Engineer: An arginine stands beside a hydrophobic patch on the strands of our target, Protein MIZU-KUSSEI 1 from Pentapetalae.

The target sequence is: MITDHATIITLFGTRRGRITLAIQENPHSIPFFMIELPILSSTFYKEMSCDILRVALESETKTHKKKVMEEFVWAIYCNGRKVGYSIRRTQMSDDEVHVMQMLHGVSMGAGVLPPSPSDHHYHQQSRRDHRNDGGGDEKVEKDDGDQFTYLRARFERVVGSKDSEALYMINPDYSEGPELSIFFVRGSFK

The starting minibinder, 64 residues long, is: SIKEKVKARARYLVEVKGMSYDSAAVWATLSISDYMRKNGLTEFTMKELFIIASEYMKKYKEAQ

Structure prediction before any mutation:
């Protein structure tokens, strides 16, 4: 059954960078929410390899905006632990534009994307982890710190109130896979 | 029961920790989901816990 609440969430970043979260109404639209999480990509994917990852965004701002996701300053929690703060993007960076263009019309997937065309100063370093044992590997792995990793999936949106909502990742099959839940709540200054 | 646990947790978070009703619903959901995972309980999904907590907090707020 197709629900009216399905949304597209993309999590992406370079291997040495942080993870950015982007939310779209559909795979062709401009994101209506985008934020860089204070979480390294490597840490995020380690957490994802566990059965459950829960991200909570609690706004530090409380404006007269109707939608909770229109708030600006967010405290970020991963599995109950505060990992930092971030500010909702009002403009995409060149890298973010690049990723959104590469994934235009893609409704789900995971993988790597080439670096931004504006990336020009990264030097490949000779690395010992280049396999020298003469295996049948036809590709020599280069430093991929400039490549983007991404996860894009459909999420079911559940409204708690005008000040809270949750998004639950929809698994495309019934096989065991990571479970990602993302909560948005407008904070109170009690 | 799990339903009563999530409600009690949300109530505690409001009354003792001073959380907003909406924050209490979110954090009670996360807390009871963790309790269920640690105890091998599968009666409710996290989505169902969130709905229970959110509906309870709406009623609790209206009763204040």

Analyst: Every structure and binding outcome here is computed rather than measured. Each round tests one change against the baseline, the best design so far.

Engineer: True or false: T29L, in the binder's second helix, boosts affinity.

Analyst: False; predicted affinity falls sharply. Leucine touches target Phe183 as threonine does, but binder Lys47 and Ser54 lose contact with target Val158 and Gly160. The larger side chain may shift how the third helix sits.

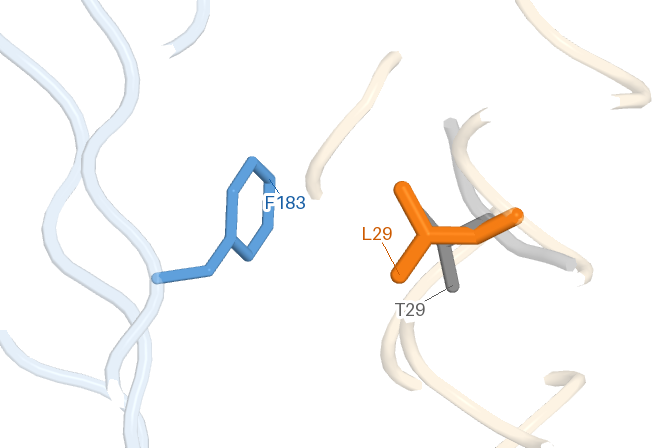
T29L beside target Phe183, with the old side chain gray, the new one orange and the target blue. These views use one predicted model apiece and draw its polar contacts as dashes; the text counts only contacts that most of the models share.

Engineer: True or false: relative to the baseline, K47M in the third helix favors binding.

Analyst: False; it is predicted to disfavor binding. Methionine still lies against target Val158 and Tyr168 and reaches Ala166, but gives up lysine's salt bridge to target Glu156. That charge pair is probably worth more than the added nonpolar contact.

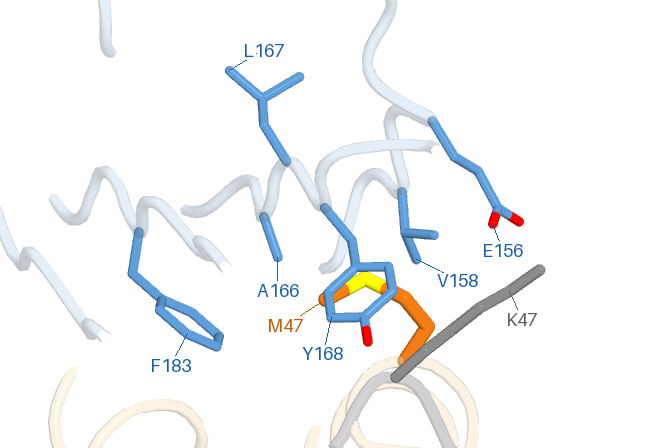
K47M among target Glu156, Val158, Ala166 and Tyr168.

Engineer: Does F50Y, in the same helix, make the binder stick better?

Analyst: No, modelled binding is far worse. Binder Phe50 nestles among target Val158, Gly160, Ser164, Glu165, Ala166 and Phe183. Tyrosine adds hydrogen bonds to target Ser164 and the Glu165 backbone, but these may not repay the cost of fitting a hydroxyl into a snug space and stripping its water.

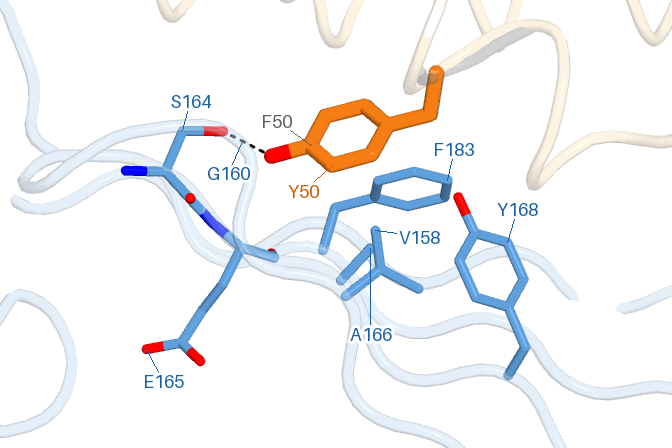
F50Y with target Val158, Ser164, Glu165 and Phe183.

Engineer: Does S33D, in the second helix, reduce affinity?

Analyst: No, predicted affinity increases, and S33D joins the baseline. Serine's hydrogen bond to target Arg54 becomes a salt bridge, while binder Asp34 loses its own bridge to that arginine. Position 33 may be the better place for the negative charge. Binder Ser23 also gains a hydrogen bond to target Ser188.

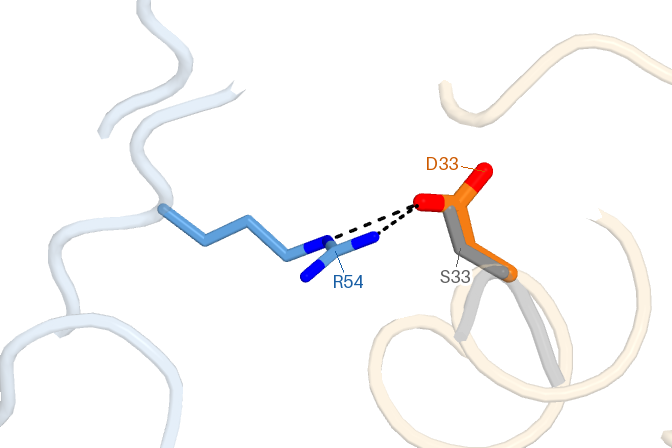
S33D beside target Arg54.

Engineer: Would you expect V6L, in the first helix, to help the binder engage?

Analyst: No, computed engagement seems unaffected, so valine stays. Neither side chain makes steady contact with the target, which probably explains the indifference. Binder Ser23 loses its bond to target Ser188 at no apparent cost.

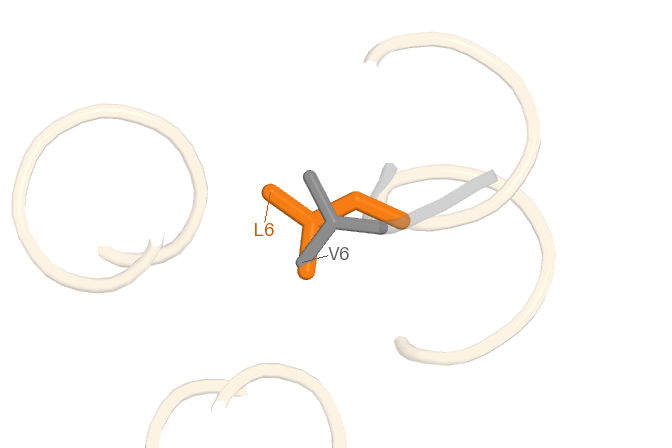
V6L, with no target residue near enough to draw.

Engineer: True or false: W27Y, in the second helix, raises affinity.

Analyst: False; predicted affinity drops steeply. Binder Trp27 rests against target Ala56, Tyr77 and Gly80. Tyrosine trades those contacts for a hydrogen bond to target Glu58, suggesting that covering this patch matters more than adding a polar link.

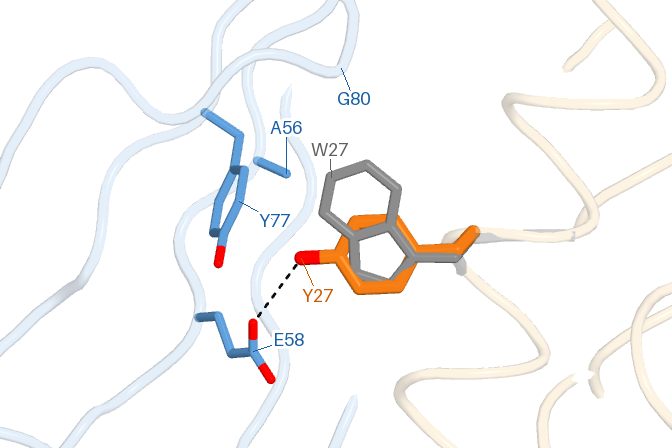
W27Y with target Ala56, Glu58, Tyr77 and Gly80.

Engineer: True or false: M46F, in the third helix, improves on the baseline.

Analyst: False; it is expected to weaken binding greatly. Phenylalanine keeps methionine's contacts with target Arg54, Tyr168 and Phe183 and adds Ser181, yet binder Ser20 and Ser23 both let go of target Ser188. A rigid ring may fit poorly where a flexible chain can adapt.

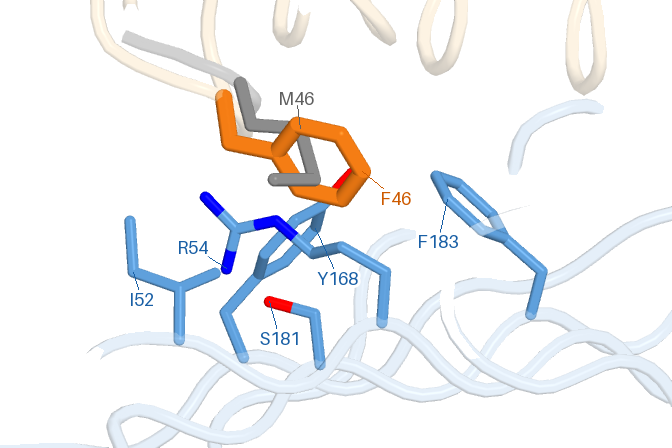
M46F among target Arg54, Tyr168, Ser181 and Phe183.

Engineer: Does F50L give a tighter hold?

Analyst: No, predicted binding is much worse. No reliable bound arrangement emerges, so leucine's contacts cannot be described. Presumably it cannot fill the space that the flat ring occupies between target Val158, Ala166 and Phe183.

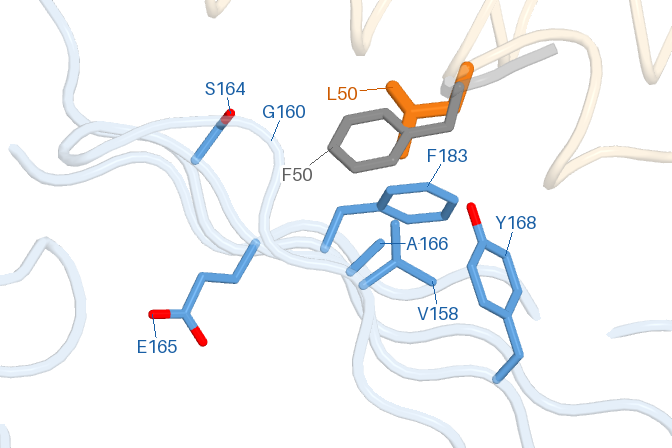
F50L with target Val158, Gly160, Ala166 and Phe183.

Engineer: Does F50M lower affinity?

Analyst: Yes, computed affinity falls a long way, and again the binder's placement is uncertain. Methionine is hydrophobic and flexible, but that seems insufficient. Together with tyrosine and leucine, it suggests that this pocket selects for phenylalanine's particular shape.

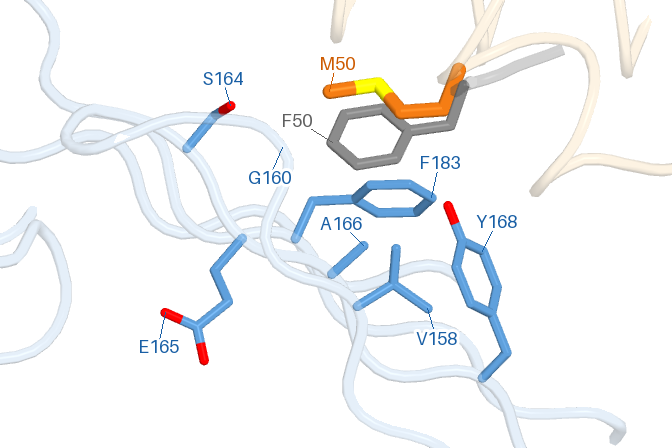
F50M with target Val158, Gly160, Ala166 and Phe183.

Engineer: Should R37M, in the second helix, help engagement?

Analyst: No, it is predicted to hinder it severely. Binder Arg37 touches target Ile52 and sits near target Arg54, so removing its charge might seem to relieve repulsion. Yet the methionine design finds no dependable docking position. The baseline's contacts do not explain this, though attraction to nearby target Glu179 may matter.

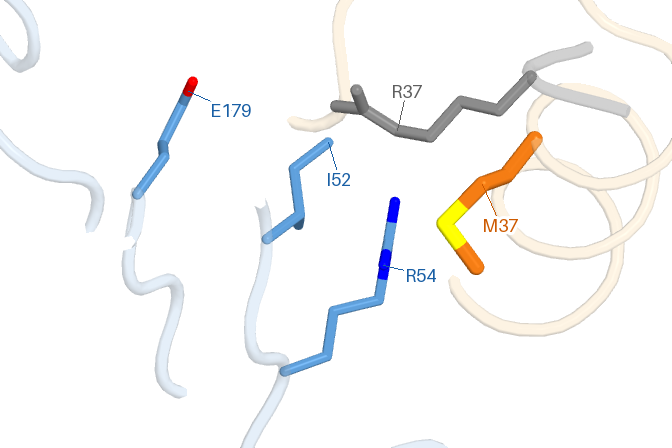
R37M near target Ile52, Arg54 and Glu179.

Engineer: True or false: M46E boosts affinity.

Analyst: True, predicted affinity goes up, and M46E is carried forward with S33D. Glutamate preserves methionine's contacts with target Tyr168 and Phe183 while forming a salt bridge to target Arg54 and a hydrogen bond to target Ser181. It probably suits the spot by combining a slim stem with a tip that complements its polar neighbors.

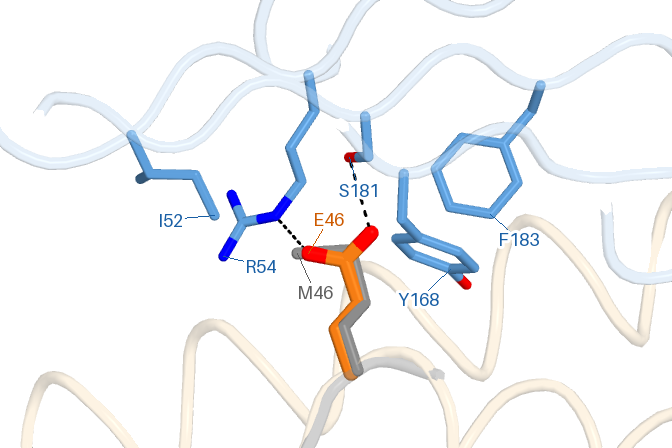
M46E among target Arg54, Tyr168, Ser181 and Phe183.

Engineer: True or false: against this baseline, S20I favors binding.

Analyst: False; modelled binding suffers badly. In the loop before the binder's second helix, serine touches target Ser188, whereas isoleucine touches Gly187. That small shift does not explain so large a loss, although a bulky, branched residue could strain the loop.

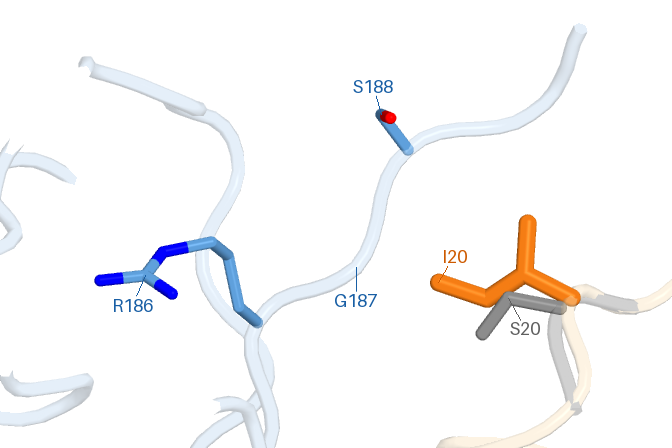
S20I beside target Arg186, Gly187 and Ser188.

Engineer: Does E46R make the binder stick better?

Analyst: No, predicted binding is far weaker. Arginine pairs with target Glu179 and still hydrogen bonds to target Ser181, but it replaces the salt bridge to target Arg54 with a close approach of positive charges. That reversal likely outweighs the new pairing.

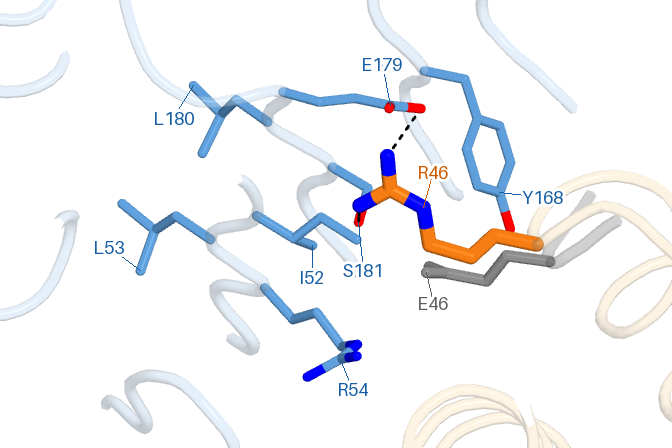
E46R with target Arg54, Tyr168, Glu179 and Ser181.

Engineer: Does L30I, in the second helix, reduce affinity?

Analyst: No, computed affinity rises, so L30I enters the baseline. Both isomers touch target Arg54 and Phe183, and binder Ser20 loses its contact with target Ser188, so the contacts do not account for the gain. Branching nearer the backbone may simply fit better.

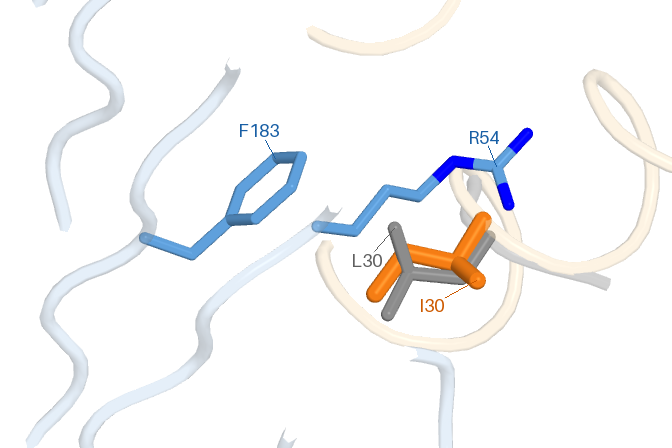
L30I against target Arg54 and Phe183.

Engineer: Would you expect W27F to help engagement?

Analyst: No, predicted engagement is about the same, and tryptophan stays. Phenylalanine covers the same target residues, Ala56, Tyr77 and Gly80. A smaller ring therefore seems adequate, which points to the hydroxyl as the trouble with tyrosine.

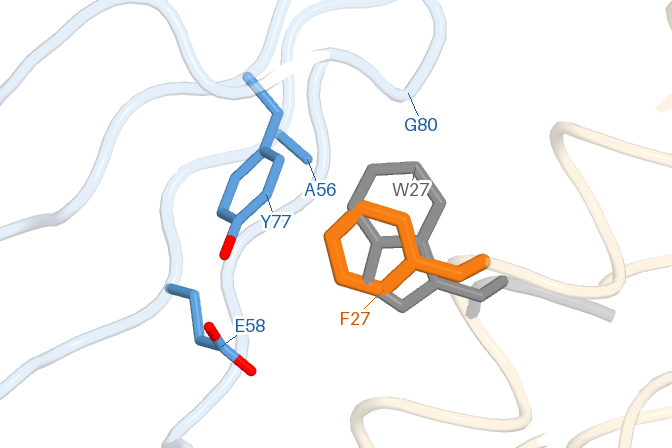
W27F with target Ala56, Glu58, Tyr77 and Gly80.

Engineer: True or false: K47R increases affinity.

Analyst: False; modelled affinity stays level, and lysine remains. Arginine keeps the salt bridge to target Glu156 and the contacts with target Val158 and Tyr168. Set beside the methionine result, this suggests that positive charge matters and either residue can supply it.

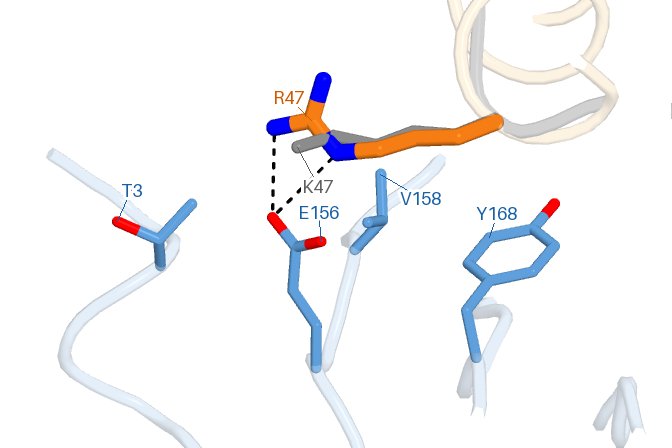
K47R beside target Glu156, Val158 and Tyr168.

Engineer: True or false: G18K, in the loop after the first helix, favors binding over the baseline.

Analyst: False; binding is predicted to be essentially unchanged, so glycine is kept. It only grazes target Lys190, and lysine merely brushes target Phe189 and Lys190. The position is probably too peripheral to contribute much.

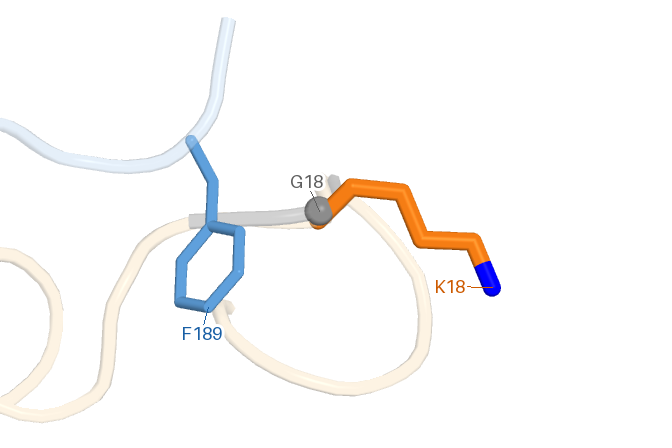
G18K near target Phe189.

Engineer: Does S54I, in the binder's third helix, improve its grip?

Analyst: No, predicted binding stays roughly where it is, and serine is retained. Either residue touches target Gly160. Binder Asp22 and Lys58 gain hydrogen bonds to the target while binder Phe50 and Ile51 lose some packing, so the effects may cancel.

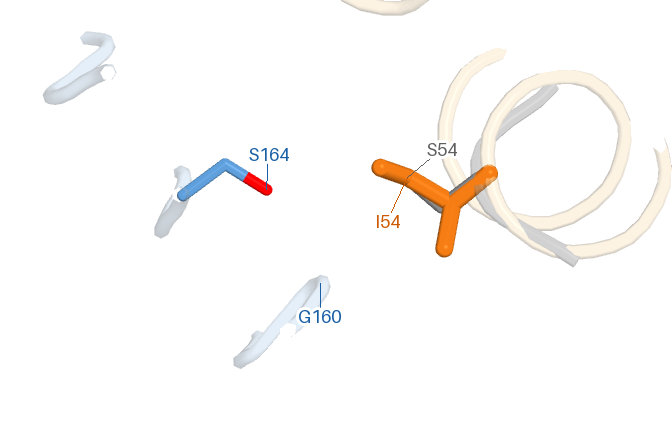
S54I near target Gly160 and Ser164.

Engineer: Which design comes out best overall?

Analyst: The one carrying S33D, M46E and L30I. It is predicted to bind far better than the start, with a confidently modelled interface.

Its sequence is: SIKEKVKARARYLVEVKGMSYDSAAVWATISIDDYMRKNGLTEFTEKELFIIASEYMKKYKEAQ

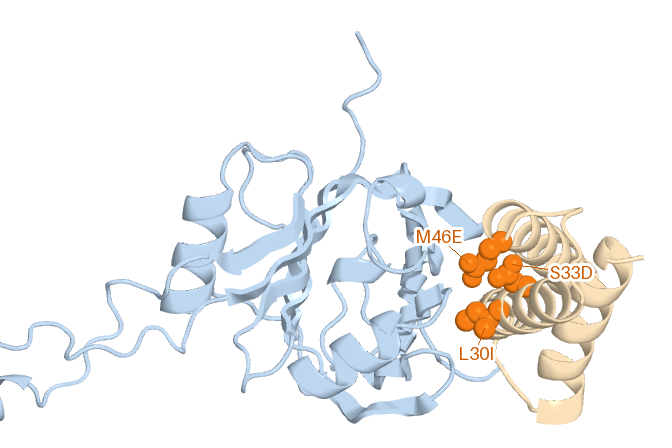
The final complex, with the target pale blue, the binder pale orange and the side chains changed by L30I, S33D and M46E as orange spheres.

Engineer: What does this target want from a binder?

Analyst: The predictions favor closely fitted hydrophobic side chains bordered by complementary charges, presented by the binder's second and third helices. On the hydrophobic side, they favor binder Phe50 in the pocket by target Val158, Ala166 and Phe183, and binder Ile30 against target Arg54 and Phe183. Binder position 27 can use tryptophan or phenylalanine to cover target Ala56, Tyr77 and Gly80.

Among the charges, they favor acidic residues at binder positions 33 and 46, both pairing with target Arg54, and lysine or arginine at 47 facing target Glu156. They also favor keeping binder Arg37, which bridges to target Glu179 in the final model.

They disfavor tyrosine at binder positions 27 and 50, leucine or methionine at 50, phenylalanine or arginine at 46, and methionine in place of the positive residues at 37 and 47. Small polar residues fare better at binder positions 20 and 29 than the larger hydrophobic ones tried. In these models, an extra hydrogen bond or salt bridge is no guarantee of improvement; it seems to help when the side chain also fits the space and suits the neighboring charges.